A tyrosine sat on one of the strands of the target, a DUF6984 domain-containing protein from Gammaproteobacteria, at the spot where two loops of the starting nanobody met. The rest of the site mixed hydrophobic side chains with charged ones, many of them acidic. All structures and binding effects described here were computed, and none was measured.

Target sequence: MHLLFILEFKHMKDLRSPSQTENAILNILASHEFPGNIEIKNQLNNCKVRTIDKDGSIEIKINADKKRANVKERIPVEAKLETDTYPIYFLLHVIDGYAVELEVYKADSSGYDHINKIENLSKLHVFA

Starting nanobody, numbered sequentially along the chain: QVQLQESGGGLVQAGGSLRLSCTYSGQTLNIRAMGWFRQAPGKERETVATIFMLSGDTQYADAVKGRFTISRDNAKDTVYLEMNSLKPEDTAVYYCASSSRGPRPSSFTNWGQGTQVTVSS

Modelled complex:
């Protein structure tokens, strides 16, 4: 068994389609009005993702045929979800006009709630 | 690059107040969080207060809650730290810092030079 083959296999296995919850959060963010949001929303359609930390942040891989968005700010949109304890924040990173990451931030540093456990997104408050 | 310039430090008697200012410039579209940190002699640098630049939401260290207020003025490209009811243990060098990410302490990669705050008893 080749070590290089094992490492390459693990890398390919990490890429996946977004979960239903991840897609819902991304769509809510990209549907909010900000310069370039229409192109960002189109980019996020059928994108691939990879979980990159314990809080549930995801790296985003955009299909090569998607149009660059005219987005100047690195985080053009963010959202806050109130919880029973501390809020959860979602920050959409855009670099060179492409969505590259959904950062998930919890202020309290306690416990790791997977974003897939979020059952009610109606309390998501979006800022642009 | 992002450049940060602090001002407003000084000597104040216990119970007094100070306002620190931090003017930011350069690649400011990359700034997503700002923070105030402090370091007393012989101690590790610690978070004092942070602010999300888009939502305006703030977080505070327990030791300063109710006494300190972080705020922003986007028209002046400035973040403030209002410090009230100052105590001798607030004596430290205060640093402004910026982050291109959420306000985890490890995410702050751009730092000002620091301004001394000294609280006399």
């Amino acid at each position: 068994m080749h070590l290089l083959f094992i490492l390459e296999f693990k890398h390919m296995k990490d890429l996946r389609s977004p979960s239903q919850t991840e897609n819902a959060i991304l769509n809510i963010l990209a549907s909010h009005e900000f310069p370039g949001n229409i192109e960002i929303k189109n980019q996020l359609n059928n994108c691939k993702v990879r979980t990159i930390d314990k809080d549930g942040s995801i790296e985003i891989k955009i299909n090569a045929d998607k149009k660059r968005a005219n987005v100047k700010e690195r985080i053009p949109v963010e959202a806050k979800l109130e919880t029973d304890t501390y809020p959860i924040y979602f920050l959409l990173h855009v670099i060179d006009g492409y969505a590259v990451e959904l950062e998930v931030y919890k202020a309290d540093s306690s416990g790791y709630d997977h974003i897939n456990k979020i059952e009610n997104l109606s309390k998501l408050h979006v800022f642009a | 690059q992002v450049q940060l310039q602090e001002s407003g430090g000084g000597l104040v008697q216990a119970g007094g107040s100070l306002r620190l200012s931090c003017t930011y410039s350069g690649q400011t579209l990359n700034i997503r969080a700002m923070g105030w940190f402090r370091q007393a002699p012989g101690k590790e640098r610690e978070t004092v207060a942070t602010i999300f630049m888009l939502s305006g939401d703030t977080q505070y260290a327990d030791a300063v809650k109710g006494r300190f207020t972080i705020s922003r003025d986007n028209a002046k490209d400035t973040v403030y730290l209002e410090m009230n009811s100052l105590k001798p243990e607030d004596t430290a060098v205060y640093y402004c810092a910026s982050s291109s990410r959420g306000p985890r302490p490890s995410s702050f990669t751009n730092w000002g030079q620091g301004t001394q705050v000294t609280v006399s008893s």

That tyrosine, Tyr105, lay against the nanobody's Phe52 from CDR2 and Pro103 and Arg104 from CDR3. CDR2 also covered target Glu78, Lys80, Tyr89 and Phe127, while CDR1 met the target loop running from Lys72 to Ile75. Each variant was built on the incumbent, the best design up to that point, and compared with it.

## Variant 1: position 29

In silico, the Leu29Gln variant's affinity was on par with that of the starting design. The leucine had rested against target Lys72, whereas the glutamine found no lasting partner, so that contact probably contributed little. The starting design remained the incumbent.

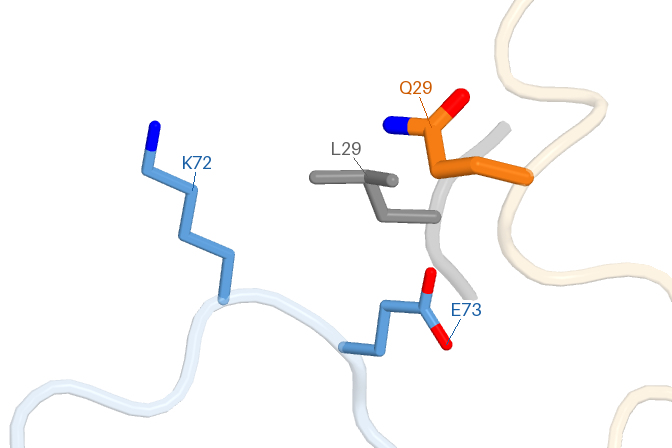
Leu29Gln beside target Lys72 and Glu73, with the old side chain in gray, the new one in orange and target residues in blue. In every panel, a dashed line is a polar contact in that particular model; only those that persist from model to model count as bonds in the text.

## Variant 2: positions 30 and 103

The predicted effect of Asn30Glu + Pro103Ile on binding was strongly negative. Binder Asn30 had only grazed target Arg74, and Pro103 had lain against target Tyr105. The variant could not be placed reliably, leaving no new contacts to inspect. Losing the proline may have loosened CDR3, but neither replacement could be blamed individually, and both were dropped.

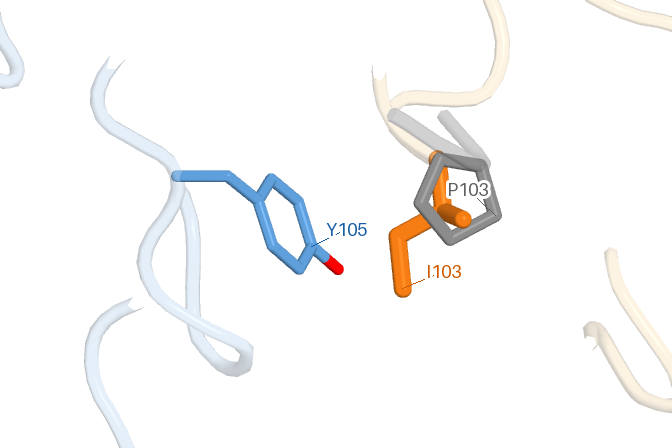
Pro103Ile next to target Tyr105.

## Variant 3: positions 29 and 32

From the modelling, it seemed that Leu29Ile + Arg32Lys left affinity for the target higher. Ile29 leaned on target Glu73, where the leucine had leaned on Lys72. Lys32 kept the arginine's packing against target Ile75 and its hydrogen bond to that backbone, but gave up the salt bridge to Glu73. Elsewhere, binder Leu54 lost touch with target Val77, and binder Ser55 lost a hydrogen bond to target Glu78.

These changes, mostly losses, did not explain the gain. The pair went forward together in the new incumbent.

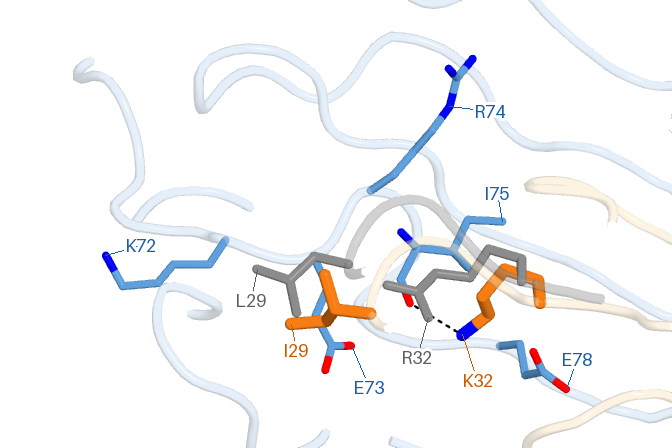
Leu29Ile + Arg32Lys with target Lys72, Glu73, Arg74, Ile75 and Glu78.

## Variant 4: position 104

Against the target, Arg104Asn made for a much worse predicted binder. In the incumbent, the arginine formed salt bridges with target Asp53, Asp55 and Glu103, and hydrogen-bonded to the backbone of target Val104. Asparagine retained only the packing against target Tyr105, presumably lacking both the reach and the charge to engage that acidic cluster. Arginine stayed.

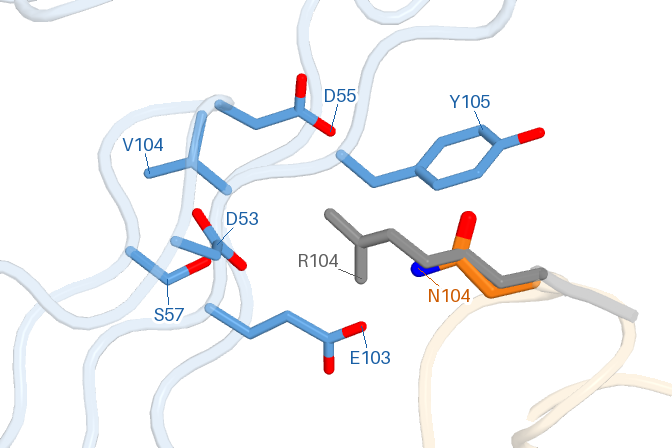
Arg104Asn among target Asp53, Asp55, Glu103, Val104 and Tyr105.

## Variant 5: positions 54 and 101

The computed affinity of Leu54Ile + Arg101Lys declined sharply relative to the incumbent. Binder Leu54 had nestled against target Glu78, Phe127 and Ala128. Binder Arg101 had lain along target His93 and paired with target Glu101 and Glu103, despite the nearby positive charge of target Arg74.

Although both replacements were conservative, no dependable binding geometry emerged. Lysine may have failed to mimic the broad guanidinium group, or the branched isoleucine may have strained CDR2. Neither was kept.

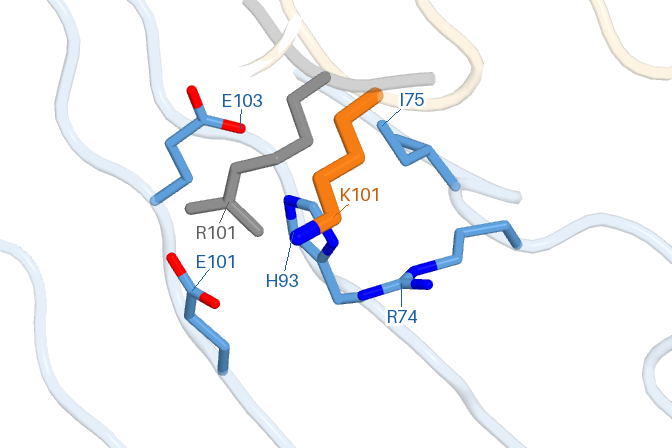
Arg101Lys with target Arg74, His93, Glu101 and Glu103.

## Variant 6: position 104

The modelled effect of Arg104Thr on binding was negative. Threonine merely brushed target Tyr105, and the arginine's salt bridges and backbone hydrogen bond were gone. As with asparagine, a short neutral side chain appeared ill suited to the acidic cluster, although the contacts did not show why threonine cost less. The incumbent stood.

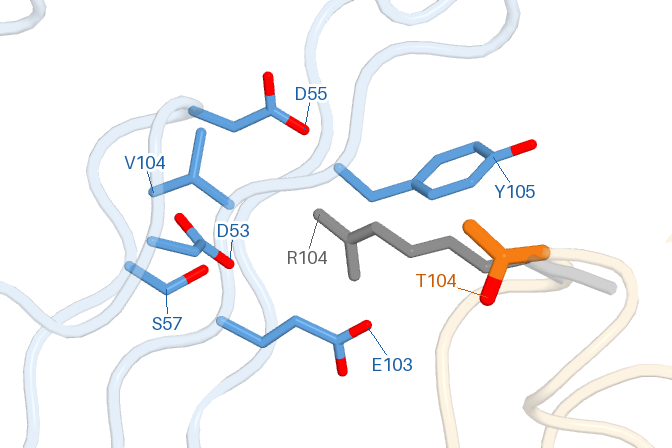
Arg104Thr with target Asp53, Asp55, Glu103, Val104 and Tyr105.

## Variant 7: position 30

Asn30Trp appeared to leave predicted affinity about where it was. The tryptophan settled against target Arg74, which the asparagine had hardly reached. An indole can stack favorably on arginine, but the added contact brought no evident benefit here, and Asn30 was retained.

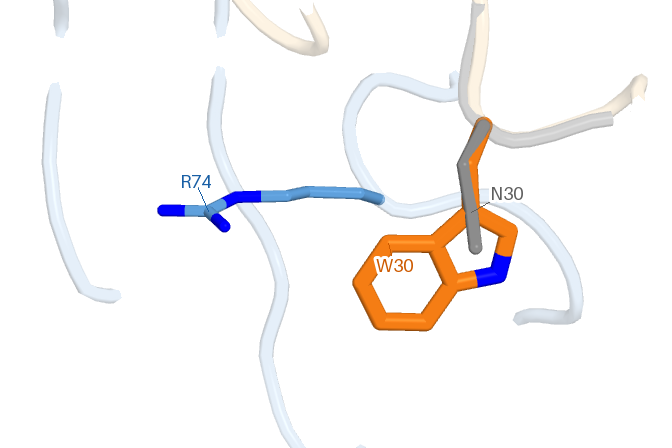
Asn30Trp beside target Arg74.

## Variant 8: position 54

Leu54Gly made for an essentially unchanged binder in the calculations. The leucine's packing against target Glu78, Phe127 and Ala128 disappeared, and glycine made no persistent contact in its place. Either that packing was worth little, or glycine's backbone freedom offset its loss. The incumbent kept its leucine.

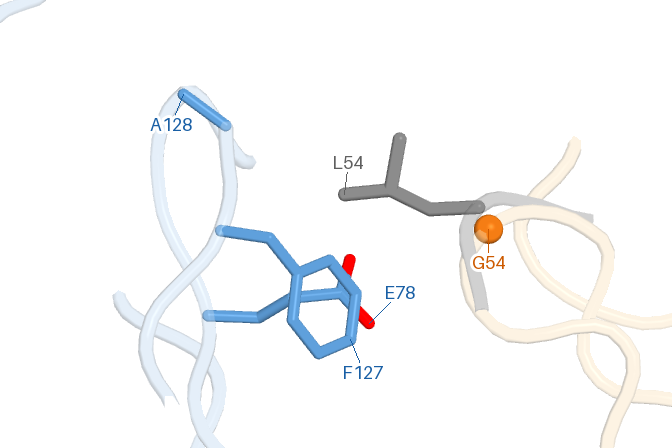
Leu54Gly near target Glu78, Phe127 and Ala128.

## Variant 9: positions 32 and 54

In silico, the affinity of Lys32Arg + Leu54Thr fell far below the incumbent's. The restored arginine engaged target Ile75 just as lysine had, through packing and a hydrogen bond to its backbone. Thr54 stayed against target Glu78 and hydrogen-bonded to it, but let go of target Phe127 and Ala128.

Since glycine had shed that packing without penalty, its loss alone was an unlikely cause. A polar, beta-branched residue may have suited position 54 poorly, though the arginine could also have contributed. Both were discarded.

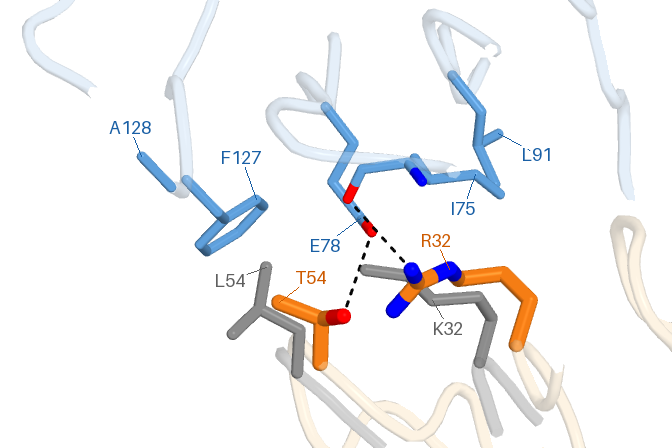
Lys32Arg + Leu54Thr with target Ile75, Glu78, Leu91, Phe127 and Ala128.

## Variant 10: position 57

The computed effect of Asp57Ser on binding was positive. The aspartate had packed against target Lys80 and Tyr89, with a salt bridge to the first and a hydrogen bond to the second. Serine kept only the packing against Tyr89, while nearby binder Ser55 regained its hydrogen bond to target Glu78.

Perhaps the carboxylate had cost more to strip of water than its salt bridge repaid, or had been unwelcome in the neighborhood of Glu78. This variant became the incumbent.

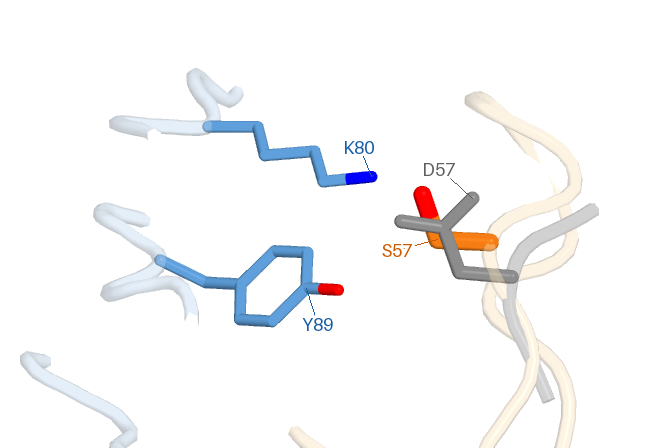
Asp57Ser beside target Lys80 and Tyr89.

## Variant 11: positions 55 and 101

By prediction, Ser55Thr + Arg101Leu left affinity much lower. Binder Ser55 had hydrogen-bonded to target Glu78 and touched Phe127, but the variant gave no trustworthy complex for comparison. Leucine could not have supplied the arginine's salt bridges to target Glu101 and Glu103, and threonine's extra methyl may have crowded the serine's site. Either could have done the damage, and neither was carried forward.

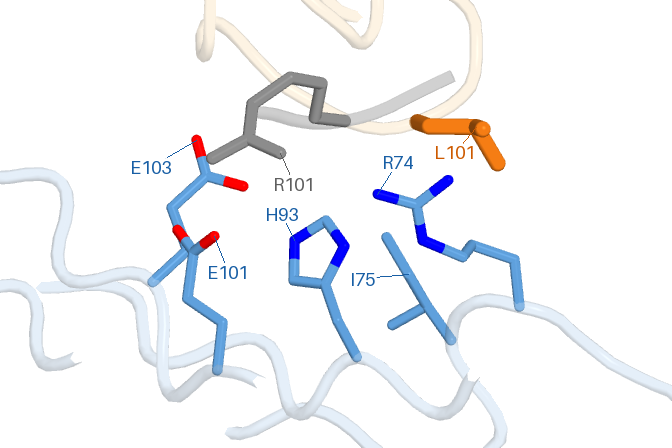
Arg101Leu among target Arg74, His93, Glu101 and Glu103.

## Variant 12: position 55

Ser55Asn was predicted to make a far worse binder. This replacement alone was enough to leave the nanobody without a well-defined position on the target. Asparagine can form hydrogen bonds too, so the likelier problem was size or geometry where the small hydroxyl had met target Glu78, next to Phe127. Serine stayed.

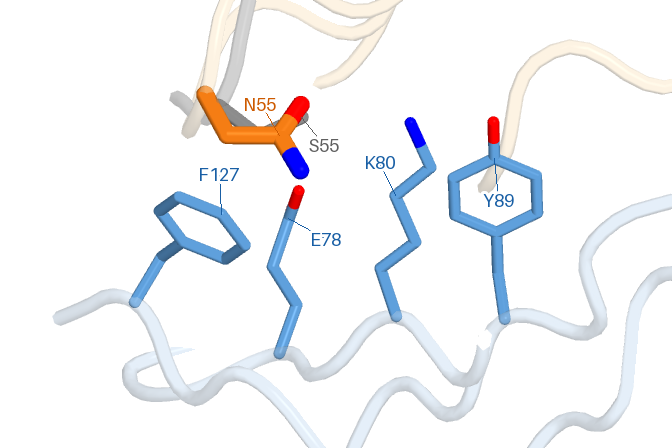
Ser55Asn laid onto the earlier design's pose, with target Glu78, Lys80, Tyr89 and Phe127.

## Variant 13: position 54

The Leu54Thr variant's modelled affinity declined relative to the incumbent. Threonine still touched target Glu78 and Phe127, lost Ala128, and formed a hydrogen bond to Glu78, while binder Ser55 lost its own bond to that residue. New hydrogen bonds from binder Lys32 to the target Ile75 backbone and from binder Ser57 to target Lys80 evidently did not compensate.

Threonine may have competed with its neighbor for the glutamate, which would explain why it hurt where glycine had not. It was not kept.

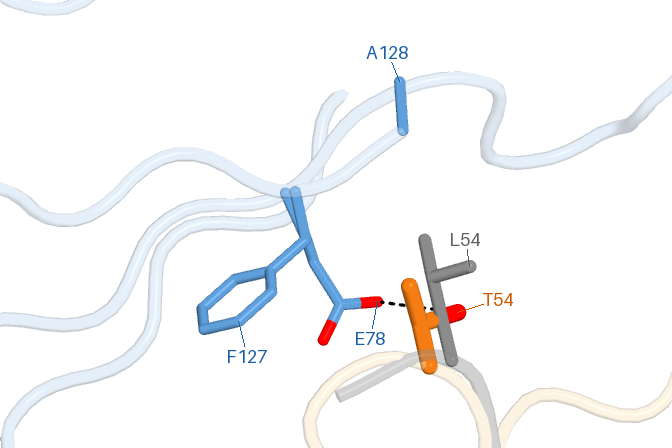
Leu54Thr with target Glu78, Phe127 and Ala128.

## Variant 14: position 102

Gly102Ala had a positive effect on predicted binding. The backbone hydrogen bond to target Glu103 survived, and the alanine added packing against target Glu103 and Tyr105. Binder Ser57 also picked up a hydrogen bond to target Lys80. The methyl group plausibly filled a small gap and stiffened CDR3 at the same time. Ala102 joined the incumbent.

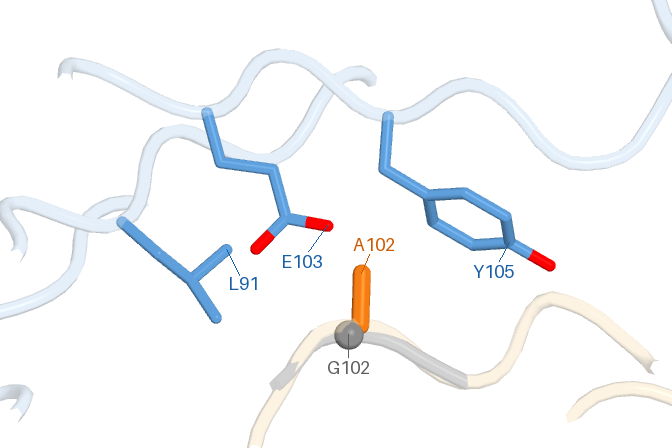
Gly102Ala with target Leu91, Glu103 and Tyr105.

## Variant 15: position 32

Lys32Phe seemed, in the calculations, to leave affinity higher. In this incumbent, the lysine had lain against target Ile75 and formed a salt bridge with Glu73. Phenylalanine gave up the charge pair and spanned target Ile75 and Leu91, a hydrophobic patch that probably suited an aromatic ring better.

CDR2 adjusted as well. Binder Phe52 released Leu91, Leu54 traded target Glu78 for Val77, and Gln59 moved its hydrogen bond from target Tyr89 to Tyr105, against which it also packed. The replacement was kept.

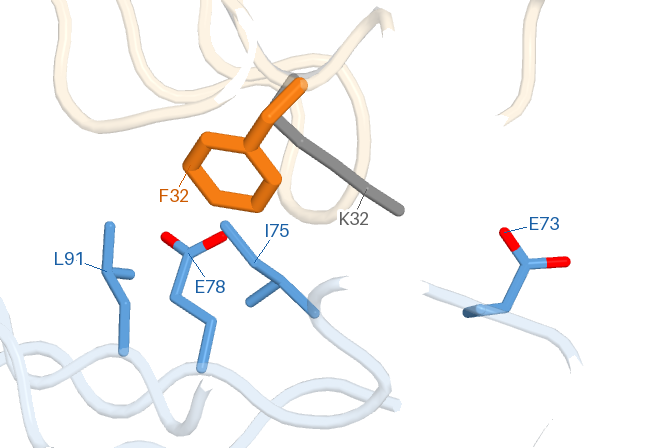
Lys32Phe among target Glu73, Ile75, Glu78 and Leu91.

## The final design

The best design overall was variant 15, which differed from the start by Leu29Ile + Arg32Phe + Asp57Ser + Gly102Ala. It was predicted to bind far better than the starting nanobody, with a confidently modelled interface.

Final sequence: QVQLQESGGGLVQAGGSLRLSCTYSGQTINIFAMGWFRQAPGKERETVATIFMLSGSTQYADAVKGRFTISRDNAKDTVYLEMNSLKPEDTAVYYCASSSRAPRPSSFTNWGQGTQVTVSS

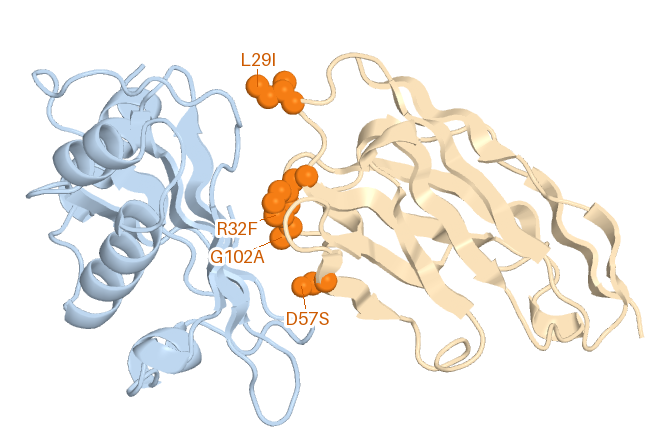
The whole final complex, with the target in pale blue, the binder in pale orange and side chains that differ from the start as orange spheres.

## What the target wanted

The predictions favored a CDR3 that brought arginines to the target's acidic residues. The case was clearest for binder Arg104, facing target Asp53, Asp55 and Glu103, where short neutral side chains fared poorly. Binder Arg101 and Pro103 also looked worth keeping, though each was replaced only as part of a pair. Between them, alanine outperformed glycine, joining Phe52, Gln59, Pro103 and Arg104 around target Tyr105.

In CDR1, the models preferred an aromatic ring to lysine at position 32, over target Ile75 and Leu91, while single replacements at 29 and 30 made little difference. In CDR2, they favored small hydroxyl side chains, with Ser55 bonded to target Glu78 and Ser57 against target Tyr89. Position 54 accepted leucine or glycine. The residues to avoid in that loop, by prediction, were threonine at 54, asparagine at 55 and, despite its salt bridge, aspartate at 57.